# Fitting a minibinder to a DUF2577 protein

A lone tryptophan stands out on the N-terminal helix of this target, a DUF2577 family protein from Eubacteriales, and the starting design, a 68-residue helical minibinder, lay against it. Every structure and outcome here reflects a computed picture of the interface, and none was measured at the bench.

Target sequence, possibly one domain of the protein: MEDNPYSSFWQAIRQEIAEQRIPANVTGTVTSAAPLKIKMGNIELDQNDVKVNALLRGDDALRLGDTVLMTPRGDQQLFYVLCKVVGA

Starting binder: SMSENLMLEAPTMLAKAERAHPNPSKKDQKEIMKKLRALKKALREGTPEEKEEKFSELQDAVEEAVNN

Predicted starting complex, target first:
């Protein structure tokens, strides 16, 4: 019996990944402010991948080169951008 | 570190790939799963160089599938 290829394959991928998942705070670097792009390791996140803290606007808006702290949603299809971080 | 980033980078890349190409060919499905399992083994047992190599191989398989 043929499985639904969309459901079966990506579900198997998610199952394979689930054993590896650890909730974590992660950092990224703003590589473009408009449109927003954030580099997380070797992965580029765009506006479809993130939700940004509403306070990161005006004088506190994300700018090219900013380092941000993010937290992944449990399914890792979305990252919440919480704040800018700097060296002490 | 490397293992922390790979645990987030690979799932993120695969989630983005699902959105971009929800119906990869069976050949591409097999390659992606093979490379993912190789990466998992490298994360468990491998050197940092092996981890980067297997992540890169997974990334290549995903990019090939998305571009077909």
């Amino acid at each position: 019996m043929e499985d639904n290829p969309y459901s079966s394959f990506w579900q198997a991928i998610r199952q394979e990944i689930a054993e590896q998942r650890i909730p974590a705070n992660v950092t990224g670097t703003v590589t473009s402010a408009a449109p927003l792009k954030i580099k997380m390791g070797n992965i580029e996140l765009d506006q479809n991948d993130v939700k940004v803290n509403a306070l990161l606007r005006g004088d506190d808006a994300l700018r090219l080169g900013d380092t941000v702290l993010m937290t992944p949603r449990g399914d890792q299809q979305l990252f919440y951008v919480l704040c800018k971080v700097v060296g002490a | 570190s490397m293992s922390e980033n790979l645990m987030l980078e690979a799932p993120t890349m695969l989630a983005k790939a699902e959105r971009a190409h929800p119906n990869p060919s069976k050949k591409d499905q097999k390659e992606i799963m093979k490379k993912l399992r190789a990466l998992k083994k490298a994360l468990r047992e491998g050197t940092p160089e092996e981890k980067e190599e297997k992540f890169s191989e997974l990334q290549d398989a995903v990019e090939e599938a998305v571009n077909n």

The binder's first helix ran from a hydrophobic patch on the target's strands (V26, M40, I43, P72 and F79) to that tryptophan, W10. The following loop and second helix covered the target's helix around F9, I13 and E16.

## Along the target's helix and strands

The first mutant, E4L/P11N/Q29Y, came out far ahead of the start in the prediction. Binder L4 reached target R21, I22 and P23, where glutamate had found no steady partner. N11 kept the proline's contacts and added a hydrogen bond to target Q76, while Y29 spread from target F9 onto A12 and I13. Any of these could have helped, and all were carried forward.

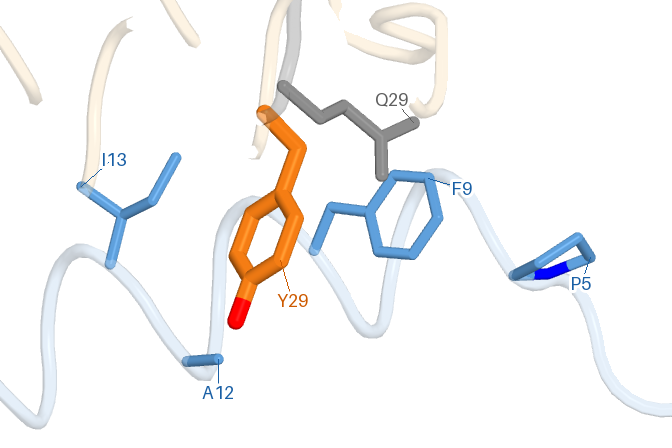
Q29Y beside target P5, F9, A12 and I13, with the old side chain gray, the new one orange and the target's residues blue. Only one of the repeated predictions is pictured each time, with dashes for its possible hydrogen bonds; a bond that most other predictions lack is treated as absent in the text.

E9K/E18V/N23W was predicted to weaken binding greatly. Binder E9 had hydrogen-bonded to target N42, and E18 had touched target W10 and paired with R14. Reversing one charge and removing the other plausibly cost those links, but the mutant could not be placed reliably.

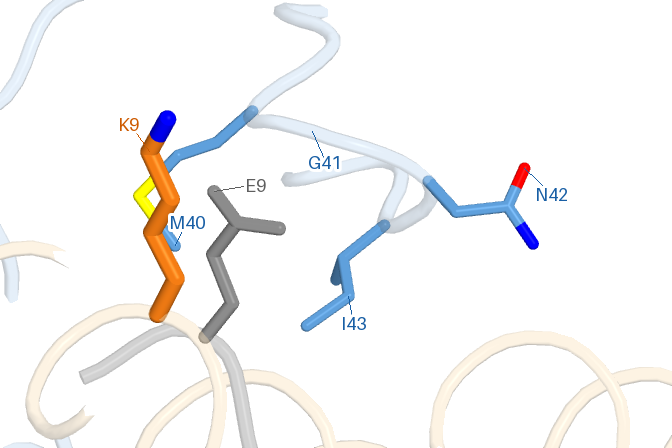
E9K with target M40, G41, N42 and I43.

E9D/Y29G/E52K scored below the best design so far. The shorter D9 still hydrogen-bonded to target N42 but no longer reached M40 or G41. Glycine gave up nearly all of the tyrosine's contact with the target helix, and K52 lost the glutamate's hydrogen bond to target N42, so each substitution was a suspect.

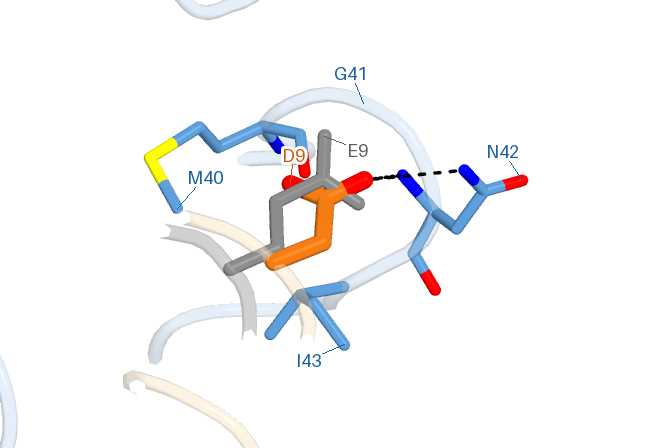
E9D with target M40, G41, N42 and I43.

T12H/I32M/M33R fell far behind in the prediction, with no trustworthy arrangement of the complex. Binder T12 had sat against target I43 and F79, and I32 and M33 against target I13. A polar ring and a charged arginine may have suited those greasy surfaces poorly.

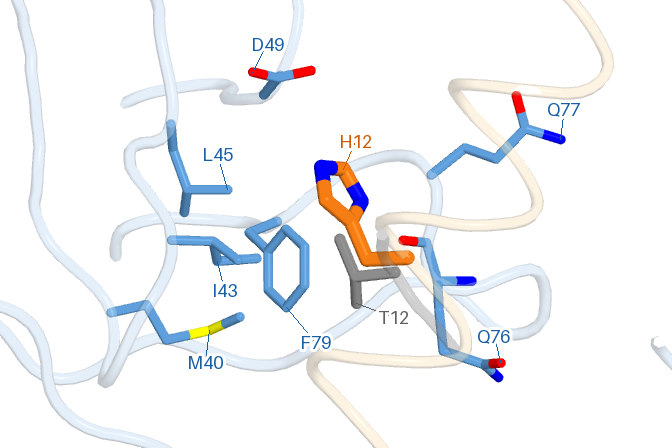
T12H among target M40, I43, L45, D49, Q76, Q77 and F79.

A10G/K40E/F55L was expected to hurt badly, and its position on the target was also uncertain. Binder K40 had formed a salt bridge with target E16, which a glutamate would probably repel. Glycine could also have loosened the first helix, and leucine removed the ring that had rested on target N42 and I43.

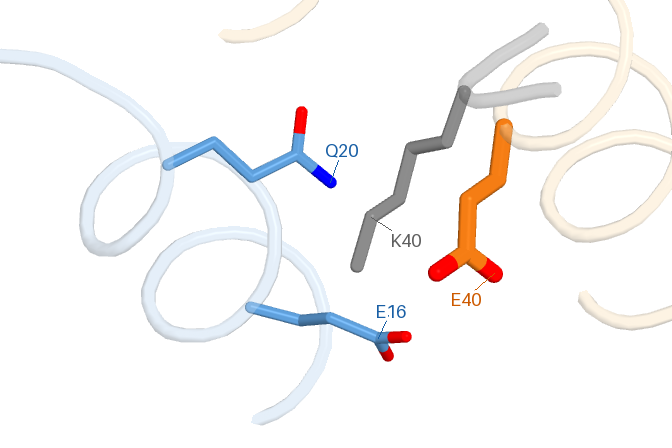
K40E beside target E16 and Q20.

L8F/L14M/P22W scored far below the best design so far. Binder L8 had nestled among target P23, V26, M40, P72 and F79, L14 had met target I13 and I17, and P22 had only grazed the region around W10. The new rings may have been too bulky, though there was no dependable structure to confirm it.

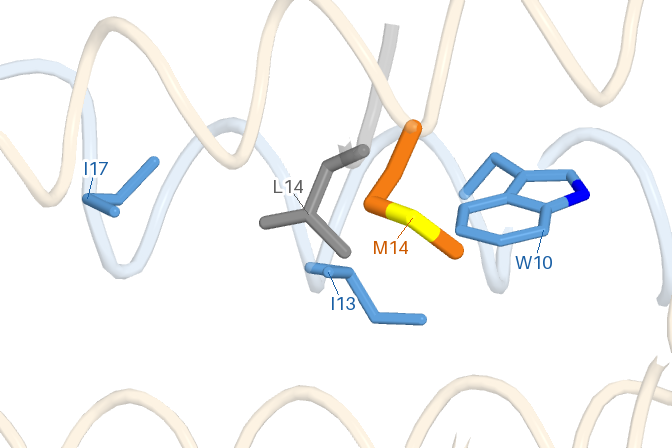
L14M, with the mutant laid onto the earlier design's pose, near target W10, I13 and I17.

## Around the target's R21 and Q76 loops

L4E/Y29Q was predicted to strengthen binding, and both reversions were kept. Binder E4 now formed a salt bridge with target R21, which leucine could not offer. Q29 touched only target F9, but the backbone of binder P22 regained its hydrogen bond to target W10. This design differed from the start by P11N alone, so that substitution was enough for the earlier gain. Replacing a mid-helix proline and bonding to target Q76 were both plausible reasons.

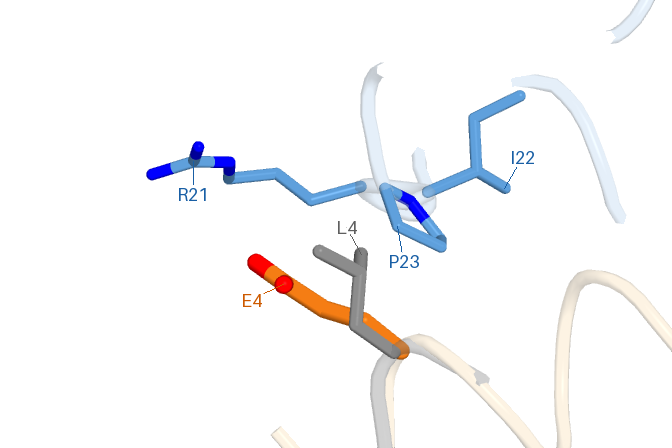
L4E beside target R21, I22 and P23.

N11K/A15I/K40M came out ahead in the prediction and became the best design so far. The longer K11 left target Q76 and donated hydrogen bonds to the backbone of I17 and Q20, where carbonyls at the end of a helix would suit a positive charge. I15 covered target Q76 as well as Q77, which alanine had already touched. Binder M40 traded the lysine's salt bridge and hydrogen bond with target E16 for packing along E16 and Q20. The credit could not be divided among them.

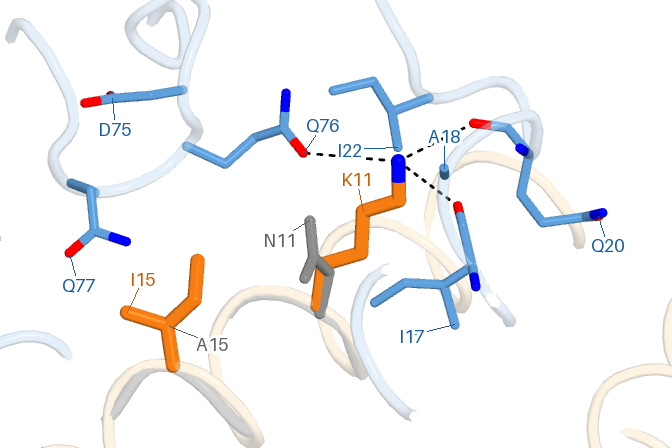
N11K and A15I with target I17, Q20, I22, Q76 and Q77.

E4L/L8Y/L36M was expected to hurt a great deal. L4 lost the salt bridge to target R21, Y8 gained target Q76 but lost I22 and M40, and M36 no longer reached target I17. Binder K11 also lost its bonds to the target backbone, as though the larger, more polar tyrosine had shifted the helix.

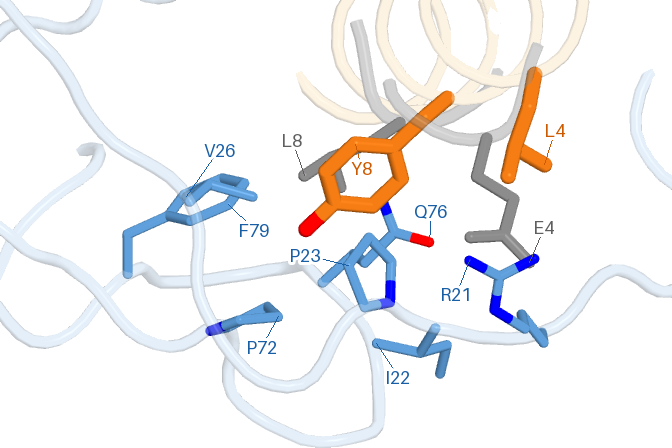
L8Y and E4L with target R21, I22, P23, V26, P72 and F79.

T12Y/N23I/F55S ended far behind in the prediction. Y12 stretched to target L45 and hydrogen-bonded to D49, but left M40 and I43, which threonine had touched. I23 stayed on target Y6. S55 lost the phenylalanine's contact with target N42, and binder E9 and Q59 lost hydrogen bonds there too, which the tyrosine's new contacts apparently did not offset.

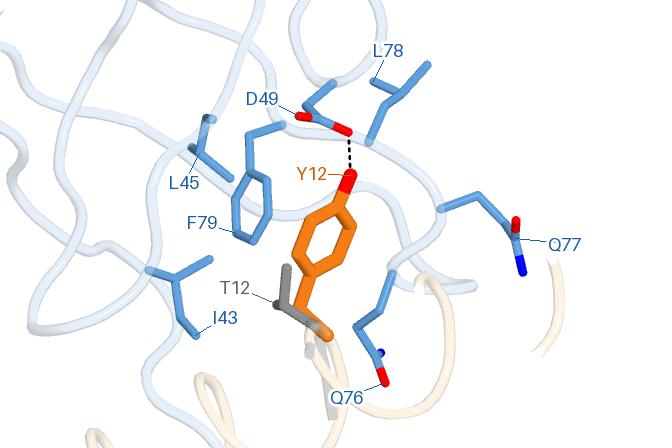
T12Y among target I43, L45, D49, Q76, Q77 and F79.

E4L/M7Y/P22A scored below the best design so far. The salt bridge to target R21 disappeared again. Y7 gave up target Q20 and hydrogen-bonded to the backbone of I17, while binder K11 lost its bonds to both, suggesting competition for the same spot. A22 preserved the backbone bond to target W10.

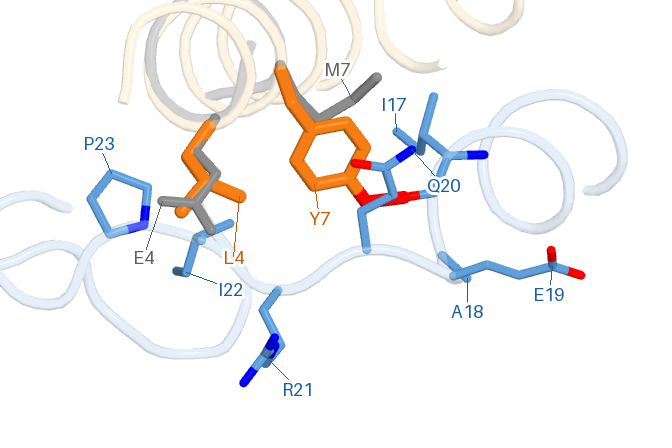
M7Y and E4L along target I17, Q20, R21, I22 and P23.

## The strand patch and the W10 face

L8I/E9W/Q29V was predicted to weaken binding severely, and no convincing complex emerged. Branching near the backbone may have kept I8 from filling the patch as leucine had, and tryptophan was unlikely to reproduce the hydrogen bonds from binder E9 to target N42. What valine did beside target F9 remained unclear.

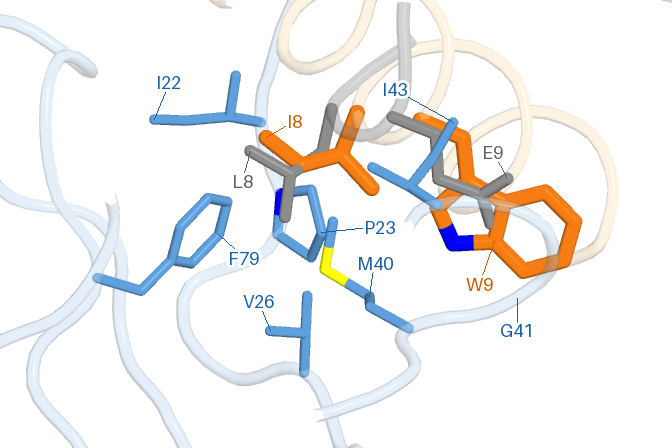
L8I and E9W with target I22, P23, V26, M40, G41, I43 and F79.

L8T/K11R/R19P came out far behind in the prediction. The small, polar T8 lost target I22, V26 and P72. R11 kept the bond to target I17 but exchanged Q20 for Q76. Proline erased the links from binder R19 to target D49 and Q77, and may also have distorted the end of the first helix.

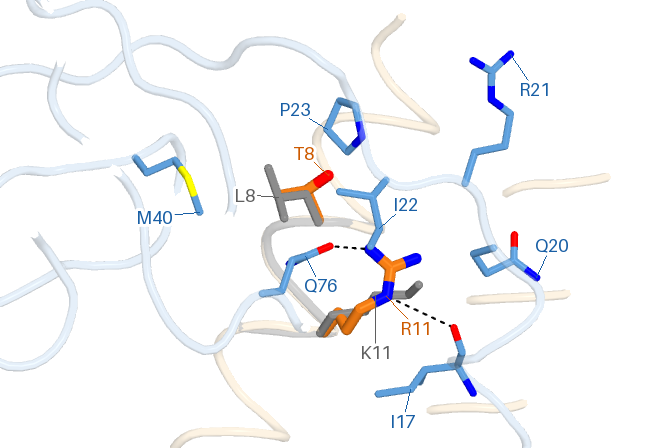
L8T and K11R with target I17, Q20, I22, P23, M40 and Q76.

A17I/P22F/N23R was expected to hurt. Binder I17 met target W10 more fully than alanine had, and R23 stayed against target Y6. However, the backbone hydrogen bond at binder position 22 moved from W10 to Y6, and binder P24 came off W10. The loop may have sat less well around the tryptophan.

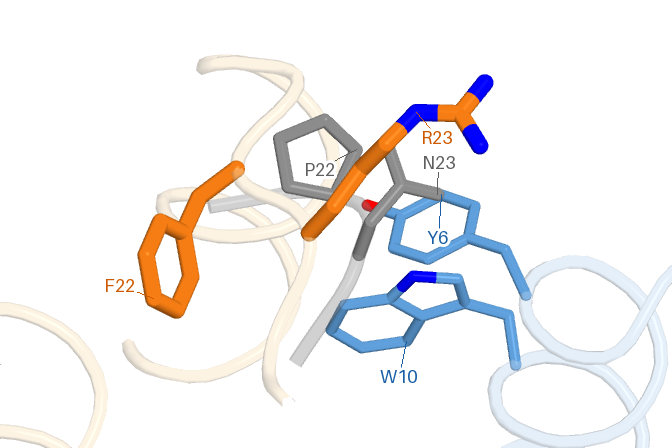
P22F and N23R beside target Y6 and W10.

K11M/L14T scored far below the best design so far. Methionine lay against target R14, I17, A18 and Q76, but its side chain could not donate the lysine's hydrogen bonds. T14 added target W10 and R14 to its contact with I13, while binder E4 and M7 lost target I22. The first helix seemed to have settled differently, with new contacts that did not make up for the old.

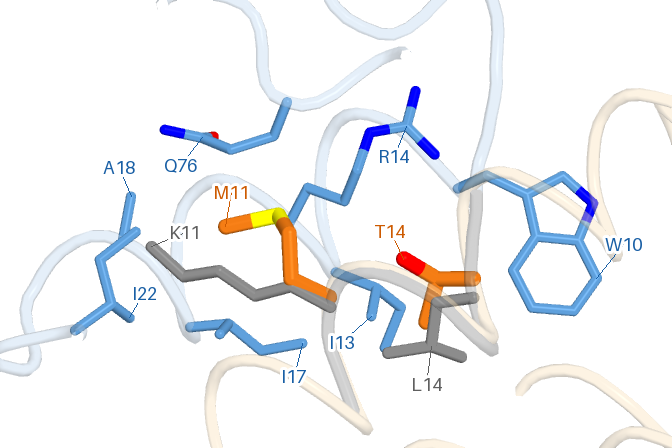
K11M and L14T with target W10, I13, R14, I17, I22 and Q76.

E9Q/R37K/M40L came out about level in the prediction and was not adopted. Q9 kept the hydrogen bonds to target N42, suggesting that reach and polarity mattered more there than charge. L40 met target E16 and Q20 as methionine had. K37 lost the arginine's salt bridge to E16 at no evident net cost.

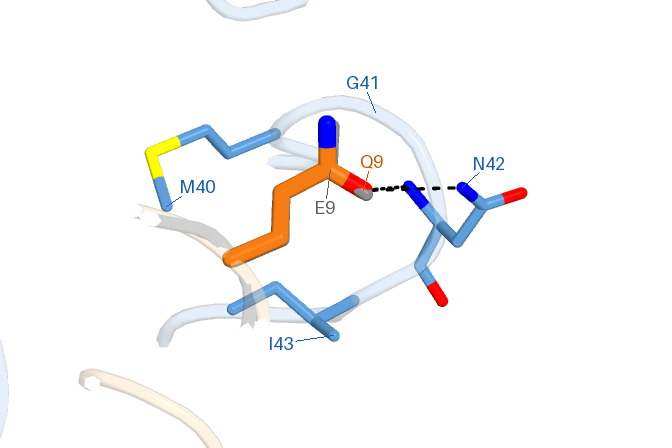
E9Q with target M40, G41, N42 and I43.

T12F/E18W/Q29V was predicted to weaken binding. Like tyrosine before it, F12 reached target L45 and D49 and left M40, which binder L8 also lost. W18 moved to target Y6 and F9, giving up W10 and the salt bridge to R14, while V29 stayed on F9. Either new ring could have accounted for the decline.

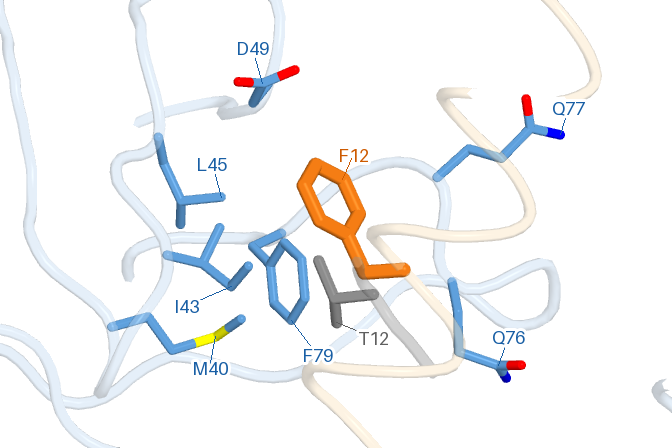
T12F among target M40, I43, L45, D49, Q77 and F79.

## The interface as a whole

The best design overall carried P11K/A15I/K40M. It came out far ahead of the start in the prediction, with a confidently modelled interface.

Final binder: SMSENLMLEAKTMLIKAERAHPNPSKKDQKEIMKKLRALMKALREGTPEEKEEKFSELQDAVEEAVNN

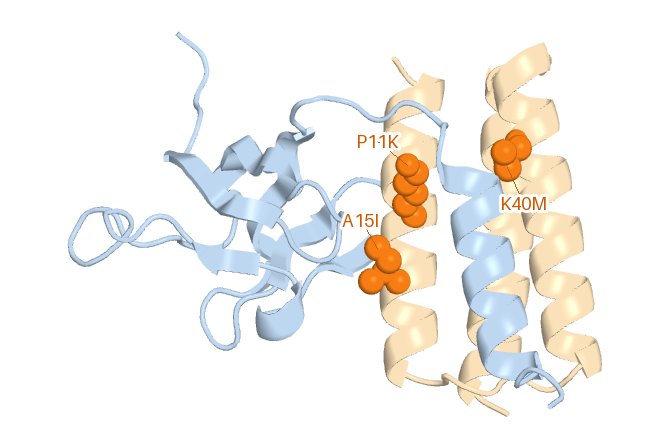
The whole final complex, with the target pale blue, the binder pale orange and the side chains that differ from the start as orange spheres.

The predictions favored a first helix with leucine at position 8 in the target's hydrophobic strand patch and a compact threonine at 12 beside it. Around that core they favored glutamate or glutamine at 9 for target N42, lysine at 11 for the backbone of target I17 and Q20, and isoleucine at 15 against target Q76 and Q77. Binder E4, E18 and R19 supplied opposite charges to target R21, R14 and D49, respectively. Along the target's helix, the preferred design held its loop against W10 and presented nonpolar side chains at binder positions 32, 33, 36 and 40.

Because substitutions came in groups, the cautions are inferences. The predictions went against rings at binder positions 8 and 12, proline at 11, lysine or tryptophan at 9, glutamate at 40 facing target E16, and changes that pulled binder K11 away from the end of the target's helix.